Stepwise substitutions in an 86-residue minibinder against a bacterial thioredoxin-dependent peroxiredoxin

The target was a thioredoxin-dependent peroxiredoxin from Bacteria; the sequence used may be one domain of it.

Target sequence: MLSFLHGDPLQPGTEAPDFKLSDEQGKTVTLSELRGYNVVLIFYPADNTPVCRKQLCEFRDDWELAESKDTVVFGVNPGSGNSHSGFRDKLRLPFPLLVDNGSIVAGLYKSKGLLVNIRTVYVVGRDGRILYARRGKPTPSEVLAAAV

Starting binder sequence: SSEEEEMEELIELVALTIKRVRQLRREFAAARGGGPEAQREVRRLRRTAIRGVREMIAALQRFRGHRTVRRHIRTLERLLRELKSD

The predicted pose of the binder on its target:
Amino acid sequence: MLSFLHGDPLQPGTEAPDFKLSDEQGKTVTLSELRGYNVVLIFYPADNTPVCRKQLCEFRDDWELAESKDTVVFGVNPGSGNSHSGFRDKLRLPFPLLVDNGSIVAGLYKSKGLLVNIRTVYVVGRDGRILYARRGKPTPSEVLAAAV
Amino acid sequence: SSEEEEMEELIELVALTIKRVRQLRREFAAARGGGPEAQREVRRLRRTAIRGVREMIAALQRFRGHRTVRRHIRTLERLLRELKSD
Repeated sequence: MLSFLHGDPLQPGTEAPDFKLSDEQGKTVTLSELRGYNVVLIFYPADNTPVCRKQLCEFRDDWELAESKDTVVFGVNPGSGNSHSGFRDKLRLPFPLLVDNGSIVAGLYKSKGLLVNIRTVYVVGRDGRILYARRGKPTPSEVLAAAV
Repeated sequence: SSEEEEMEELIELVALTIKRVRQLRREFAAARGGGPEAQREVRRLRRTAIRGVREMIAALQRFRGHRTVRRHIRTLERLLRELKSD
């Protein structure tokens, strides 16, 4: 994967930075209001590219596993609400895509690259601490195994 | 395979890198004659873009046996020279 080009992500055991972002439909998501749920954050480079489509569709295809673990999933990218809405509809994603204007939240999660987001997946546990962090495109099974 | 997936992702990032750099170059051109703050921001963004293109070229070296990858490296090297001459 590309992890050798970028420093390490936030490490498991650290407190996940809080954020307040709108999804593609304008609904506000605040991480700290999700205590009690596991939260998967998928920072990805761009809407509508083949690798990003493949990654997000894989999480869609394993959606029942996420639900069985009280896990919510978000894609995170600086694309507009309109771009995200089109991307989500095209792939029939059951989870929202958050509008991270300026990649500010990606920066907090050490996932803001020089020109595009660094592809990174986190699992934030029920108490708000990071349980899992990996660069690249880990399988949904691996990611969701960390959601306890 | 994992190697094929990594190459596919790198090729996708090449396209995104080129698109972003061309956008920045248009912004640099539009900012000509701007004040000191605008010129400081242009210089900062240019340095960031130069680093981003260099890192992309470096990442592609592992796959330089592929003709498509060699073509992308040449494209990025040209773009790098253009950034430096702006």

Every structure and every outcome reported here was computed, and none was measured.

Step 1 tested the single substitution E77Q, in helix 3 of the starting design, which served as the first parent. The binder bearing E77Q was predicted to engage the target as tightly as the parent did. Neither E77 nor Q77 had a steady contact with the target, so removing this negative charge probably mattered little because the position lies away from the interface. The parent was retained.

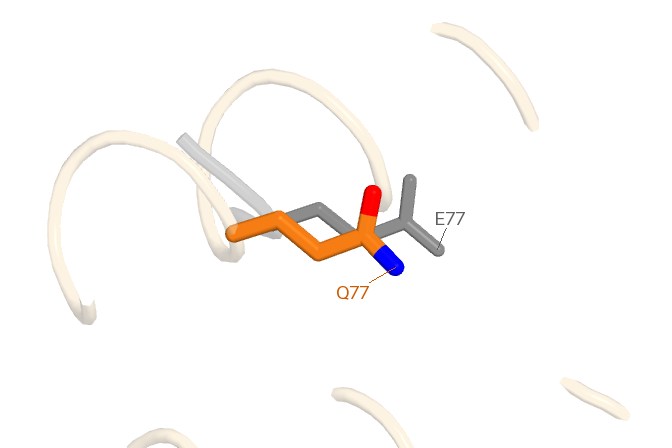
Close-up of E77Q, with the old side chain in gray and the new one in orange; no target residue (blue) is close enough to be drawn. Here and below, any dashes link polar atoms that lie close in one sampled model; some don't hold up in repeat predictions, and the text doesn't count them.

Step 2 combined E8D/E9H/L10D in helix 1 with E55D in helix 2. Of the two, the parent and this variant, the better predicted binder was the parent. E9 had packed on target L2 and R119 and formed a salt bridge with R119; H9 packed on R119 and G136 without the bridge. D10 gained hydrogen bonds to the backbone of target M1 and L2, whereas L10 had only packed on L2. D8 lost the packing of E8 on V51, and residue 55 still packed on L114. The pose also shifted, and E12 lost its contacts with T49. Loss of charge pairing with R119 may have contributed, but the four substitutions were not separated. The parent was retained.

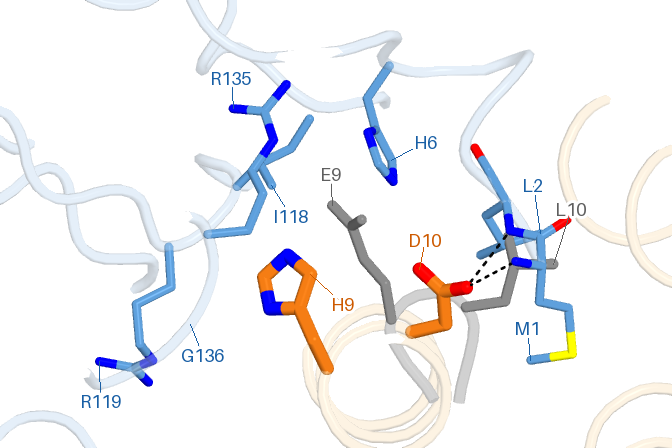
Close-up of E9H and L10D, with the old binder laid onto the new pose and target residues including M1, L2, R119 and G136 drawn.

Step 3 tested A49G, in helix 2. With A49G in place, the complex was predicted to stay intact as before. Both residues only grazed target L115, so the loss of one methyl group presumably removed little of value. The parent was unchanged.

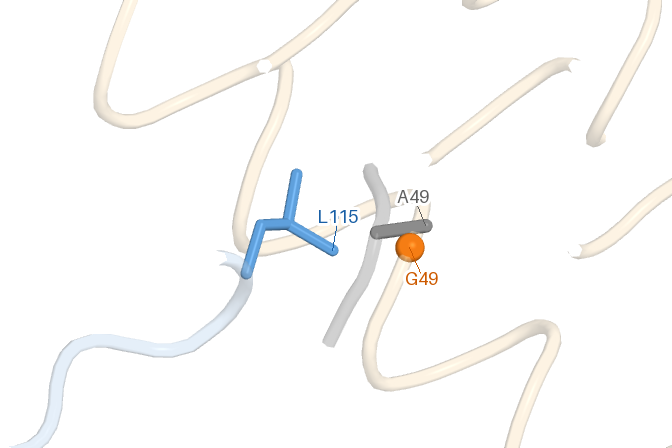
Close-up of A49G, with target residue L115 drawn.

Step 4 combined E6F/E9Y/E12W in helix 1 with R51V in helix 2. For this variant, predicted target affinity was far lower than the parent's. In the parent, E6 hydrogen-bonded to the backbone of target M1, E9 paired with R119, and E12 hydrogen-bonded to T49 and the backbone of V51 while also forming a salt bridge with R119. R51 packed on L114. The variant had no reliably predicted placement on the target, so its new contacts could not be read. A plausible reason is that three uncharged aromatic residues replaced glutamates, two of which had faced an arginine. The parent was retained.

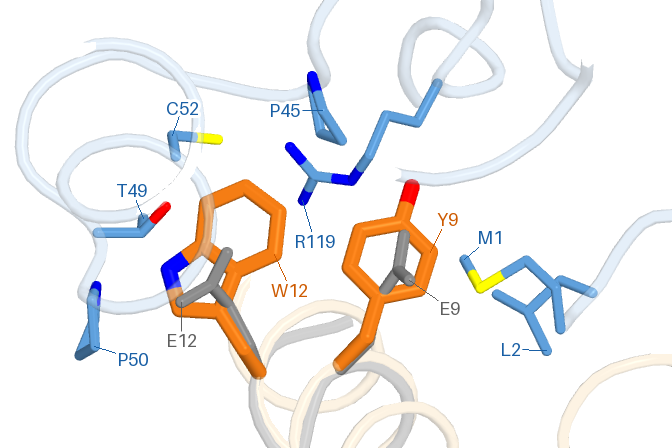
Close-up of E12W and E9Y, with the variant laid onto the earlier design's pose and target residues including T49, P50 and R119 drawn.

Step 5 tested R20Y alone, toward the later part of helix 1. The R20Y variant was judged likely to bind the target less avidly than the parent. Both R20 and Y20 packed on target L115, so the listed contacts do not explain the decline; the lost positive charge is one possible factor. The parent was retained.

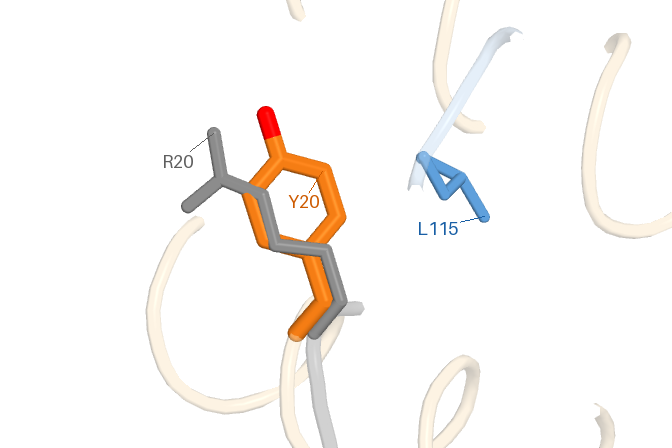
Close-up of R20Y, with target residue L115 drawn.

Step 6 combined E8D/T17H in helix 1, R54Q in helix 2 and E77Q in helix 3. According to the structural model, this set increased binding to the target. H17 packed on target L115, as T17 had. D8 lost the packing on V51, and unchanged R51 lost its packing on L114. Positions 54 and 77 had no steady target contact before or after. The contacts therefore do not account for the gain, and it cannot be assigned to one substitution, although E77Q alone had been neutral in the starting design. This variant became the new parent.

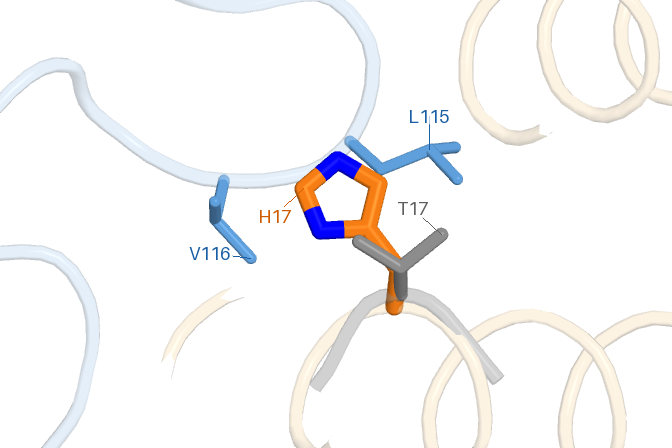
Close-up of T17H, with target residues L115 and V116 drawn.

Step 7 tested L10A in helix 1. The binder bearing L10A was predicted to engage the target more tightly than the parent did. L10 had packed on target L2, while A10 only grazed M1. The improvement thus came with a smaller contact, which the model leaves unexplained; the leucine was evidently not needed here. The L10A variant became the new parent.

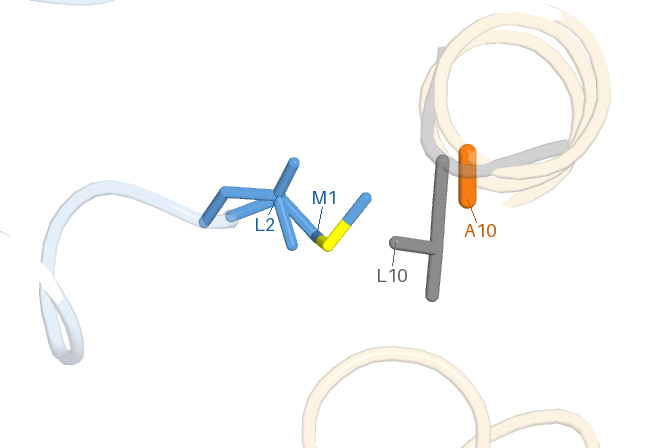
Close-up of L10A, with target residues M1 and L2 drawn.

Step 8 combined A59K/R62D/F63Q, all in helix 2. Of the two, the parent and this variant, the better predicted binder was the parent, by a wide margin. A59 had packed on target L2 and F63 on M1. K59 instead packed on F4 and L5 and hydrogen-bonded to the backbone of L5, while Q63 packed on F4. Position 62 had no steady contact in either form, and E9 lost its packing on V51. Placing charged and polar side chains beside largely nonpolar target residues may have been unfavorable. The parent was retained.

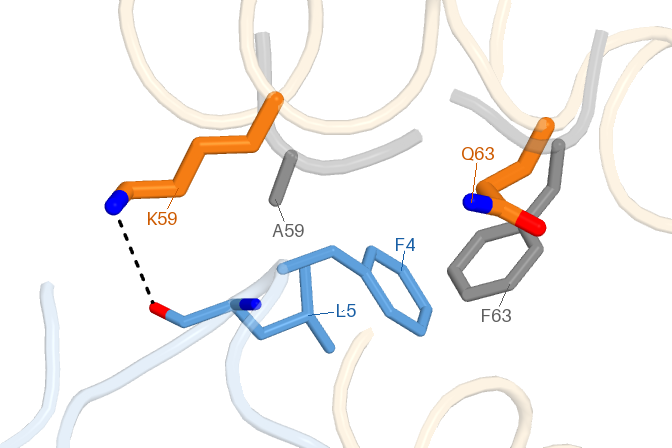
Close-up of A59K and F63Q, with the old binder laid onto the new pose and target residues F4 and L5 drawn.

Step 9 combined E12Y/L16V in helix 1 with F63Y in helix 2. Owing to this set, the complex was predicted to weaken greatly. Y12 packed on target T49 and P50 but lost the glutamate's hydrogen bonds to T49 and the V51 backbone, as well as its salt bridge with R119. V16 only grazed A46 and V116, where L16 had packed on P45 and A46. Y63 lost the packing of F63 on M1. An uncharged tyrosine cannot replace the salt bridge, and the smaller valine may fill less space. The parent was retained.

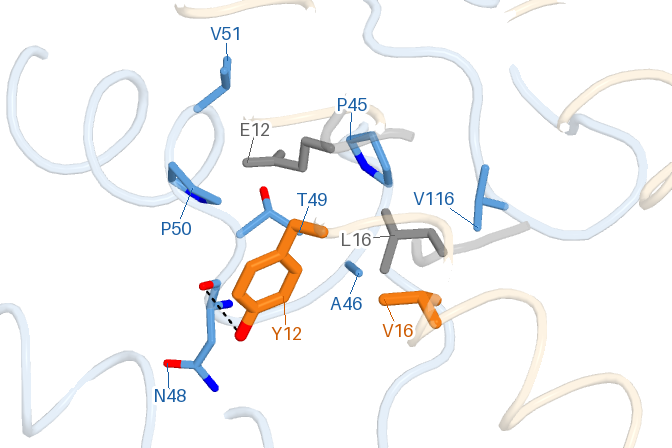
Close-up of E12Y and L16V, with target residues including P45, A46, T49 and V116 drawn.

Step 10 combined E12Y/L16R/R20L in helix 1 with A49D in helix 2. For this variant, predicted target affinity was far lower than the parent's. The parent contacts at stake were the polar network of E12 with T49, V51 and R119, the packing of L16 on P45 and A46, and that of R20 on L115; A49 only grazed L115. The model gave no trustworthy placement for the variant. One likely contributor is the charged arginine put where a leucine had met nonpolar target residues. The parent was retained.

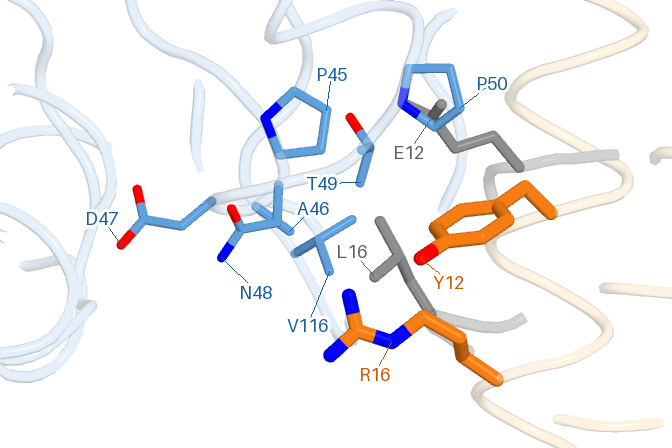
Close-up of E12Y and L16R, with target residues including P45, A46, T49 and V116 drawn.

Step 11 combined E6K/A10L/E12D in helix 1 with E55L in helix 2. This variant was judged likely to bind the target far less avidly than the parent. D12 kept packing on target V51 but lost the hydrogen bonds and the R119 salt bridge; L55 still packed on L5 but lost the hydrogen bond of E55 to H6. K6 and L10 gained packing on M1 and L2, respectively, and A59 gained packing on L5. E5 lost a salt bridge with K54, and E9 lost its packing on V51. Aspartate has the same charge as glutamate but is shorter, which may explain the lost contacts at position 12. The parent was retained.

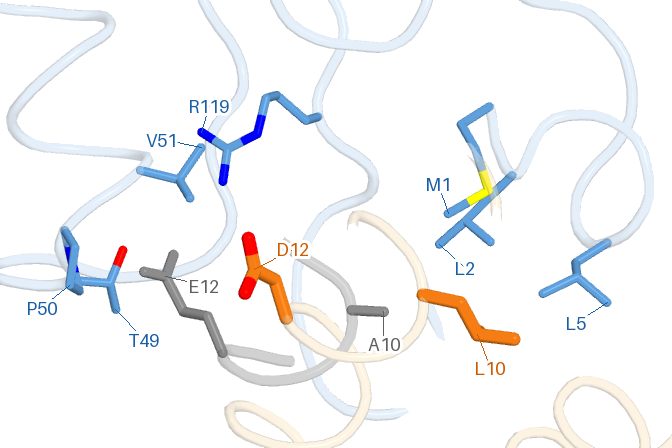
Close-up of E12D and A10L, with target residues including L2, T49, V51 and R119 drawn.

Step 12 tested L45A, in helix 2. According to the structural model, L45A left binding to the target unaffected. Neither side chain had a steady target contact, which fits the absence of an effect. The parent was unchanged.

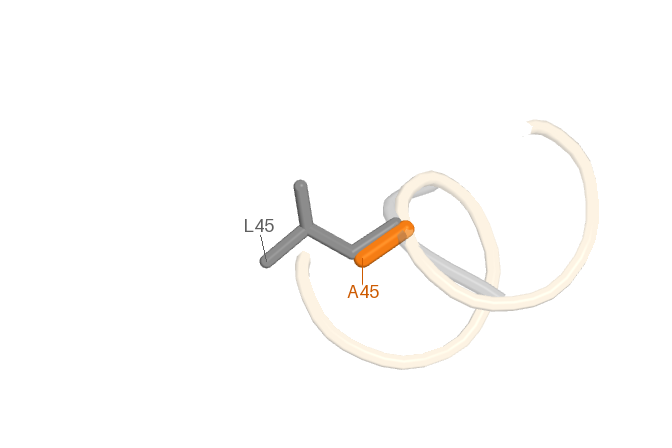
Close-up of L45A; no target residue is close enough to be drawn.

Step 13 tested E4R, near the start of helix 1. The binder bearing E4R was predicted to engage the target as tightly as the parent did. Although the charge was reversed, neither residue had a steady target contact, so the change probably had little to act on. The parent was unchanged.

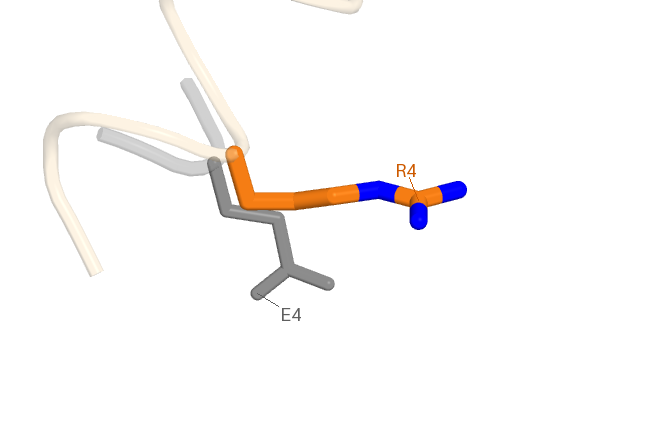
Close-up of E4R; no target residue is close enough to be drawn.

Step 14 tested L24A, near the end of helix 1. Of the two, the parent and the L24A variant, the better predicted binder was the parent. L24 had only grazed target L115, and A24 had no steady contact. R20 gained a hydrogen bond to the backbone of L115, which evidently did not compensate. The smaller nonpolar side chain may be part of the reason. The parent was retained.

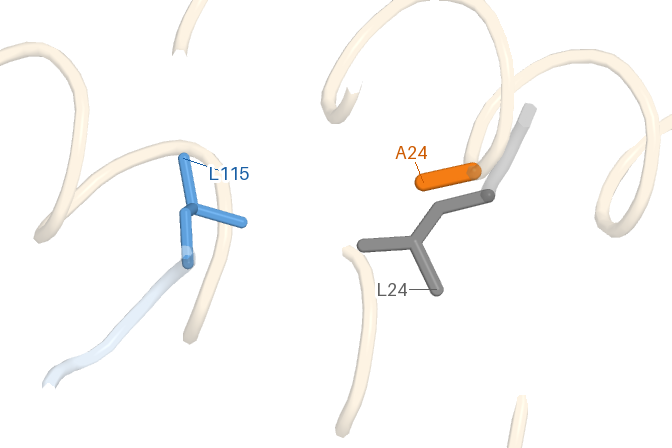
Close-up of L24A, with target residue L115 drawn.

Step 15 combined E6T/L16F/R20M in helix 1 with R62M in helix 2. Owing to this set, the complex was predicted to weaken greatly. In the parent, E6 grazed target M1, L16 packed on P45 and A46, R20 packed on L115, and R62 had no steady contact. No dependable placement was predicted for the variant. The bulkier phenylalanine may have fitted poorly at position 16, but the set does not isolate it. The parent was retained.

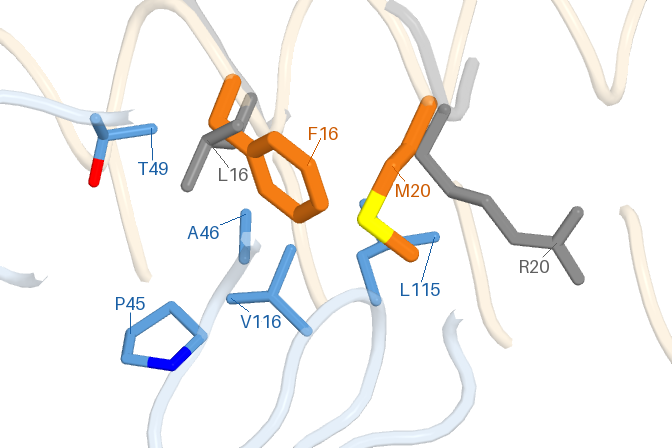
Close-up of L16F and R20M, with the variant laid onto the earlier design's pose and target residues P45, A46, T49, L115 and V116 drawn.

Step 16 combined A10L/E12F/R20K in helix 1 with A59L in helix 2. For this variant, predicted target affinity was far lower than the parent's. F12 packed on target P45, T49, V51 and C52 but lost the hydrogen bonds and salt bridge of E12. L10 and L59 both packed on L5, and K20 kept the packing on L115. E5 lost its salt bridge with K54, and E9 its packing on V51. Added nonpolar contact apparently did not offset the lost polar and charged interactions. The parent was retained.

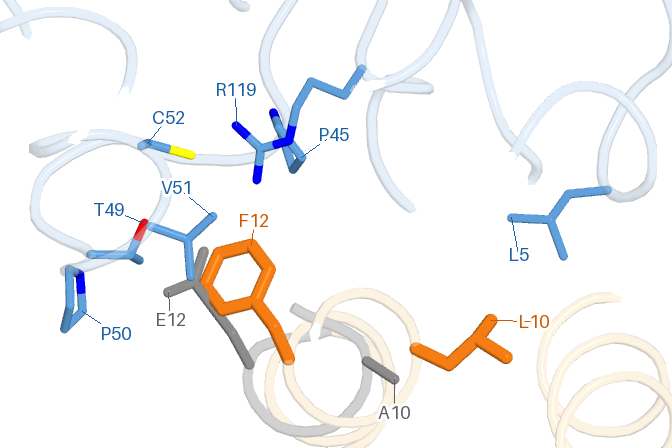
Close-up of E12F and A10L, with target residues including L5, P45, T49, V51 and R119 drawn.

Step 17 combined L16A/H17D in helix 1 with T48V/F63T in helix 2. This variant was judged likely to bind the target far less avidly than the parent. The parent had packed L16 on target P45 and A46, H17 on L115, T48 on L114 and F63 on M1. The variant had no confident placement, so no replacement contacts could be assigned. Loss of nonpolar bulk at positions 16 and 63 is a plausible contributor. The parent was retained.

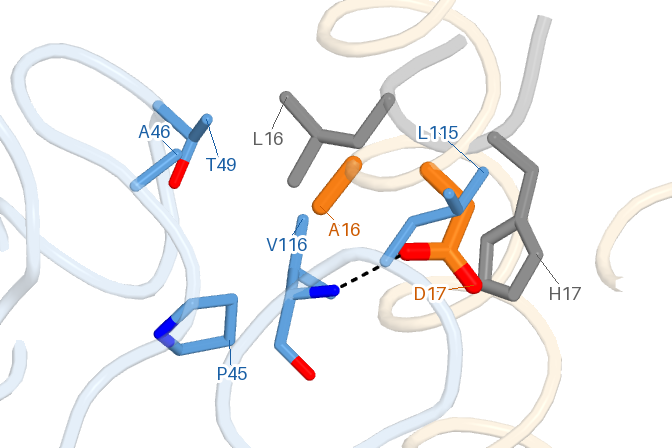
Close-up of L16A and H17D, with target residues P45, A46, T49, L115 and V116 drawn.

Step 18 combined D8E/V14G in helix 1 with R51A in helix 2. According to the structural model, this set increased binding to the target. D8 had grazed target V51, whereas E8 formed a salt bridge with K54, helped perhaps by its longer acidic side chain. E5 lost its own bridge with K54, however, and E9 its packing on V51. A51 only grazed L114, where R51 had packed, and position 14 had no steady contact in either form. The gain cannot be credited to any one substitution. This variant became the new parent.

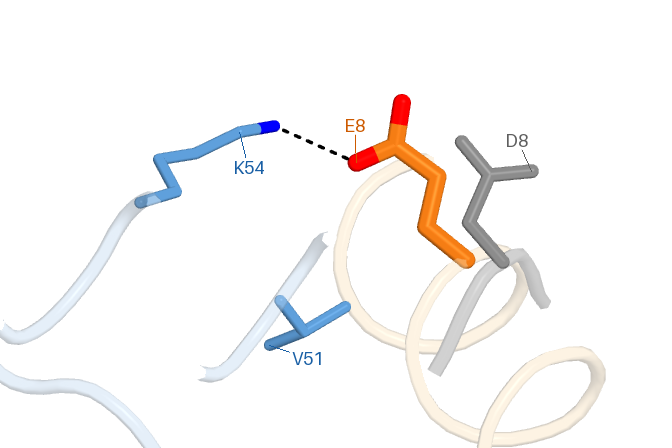
Close-up of D8E, with target residues V51 and K54 drawn.

The step 18 variant was the best design overall, and was predicted to bind far better than the starting design. It differs from that design by L10A/V14G/T17H/R51A/R54Q/E77Q; position 8 had returned to glutamate.

Final binder sequence: SSEEEEMEEAIELGALHIKRVRQLRREFAAARGGGPEAQREVRRLRRTAIAGVQEMIAALQRFRGHRTVRRHIRTLQRLLRELKSD

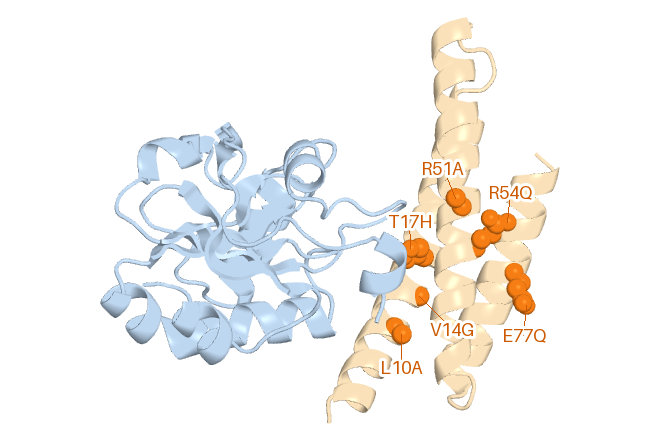
The whole final complex, with the target in pale blue, the binder in pale orange and the side chains that differ from the start shown as orange spheres.

For this target, the predictions favor an acidic face on helix 1. E12 is the clearest case: it hydrogen-bonds to target T49 and the V51 backbone and pairs with R119, and every set replacing it, whether with an aromatic residue or aspartate, fared far worse. E9 also pairs with R119, and both sets that changed it lost ground. E8 can pair with K54, although aspartate at that position also appeared in an improved set. None of these acidic positions was tested alone.

Nonpolar side chains are favored at L16, against A46 and T49, and at F63, against M1. Valine, alanine, phenylalanine and arginine at 16, and glutamine, tyrosine and threonine at 63, all occurred in sets predicted to be far worse. R20, beside L115, is better supported, since tyrosine alone weakened the prediction; L24 is likewise best kept. At position 59, the small alanine is the safer choice, as lysine and leucine both appeared in losing sets. In helix 2, E55 hydrogen-bonds to H6 and is also best retained, though its own contribution was never isolated.

More contact was not always better. Alanine at position 10 improved the prediction despite touching less of the target, and sets restoring leucine there did poorly. E4R, L45A, A49G and E77Q were neutral when tested alone, so these positions appear to offer freedom for other design needs. The main things to avoid are giving up the acidic partners of R119 for added nonpolar surface, and placing charged or polar groups where L16 and F63 pack.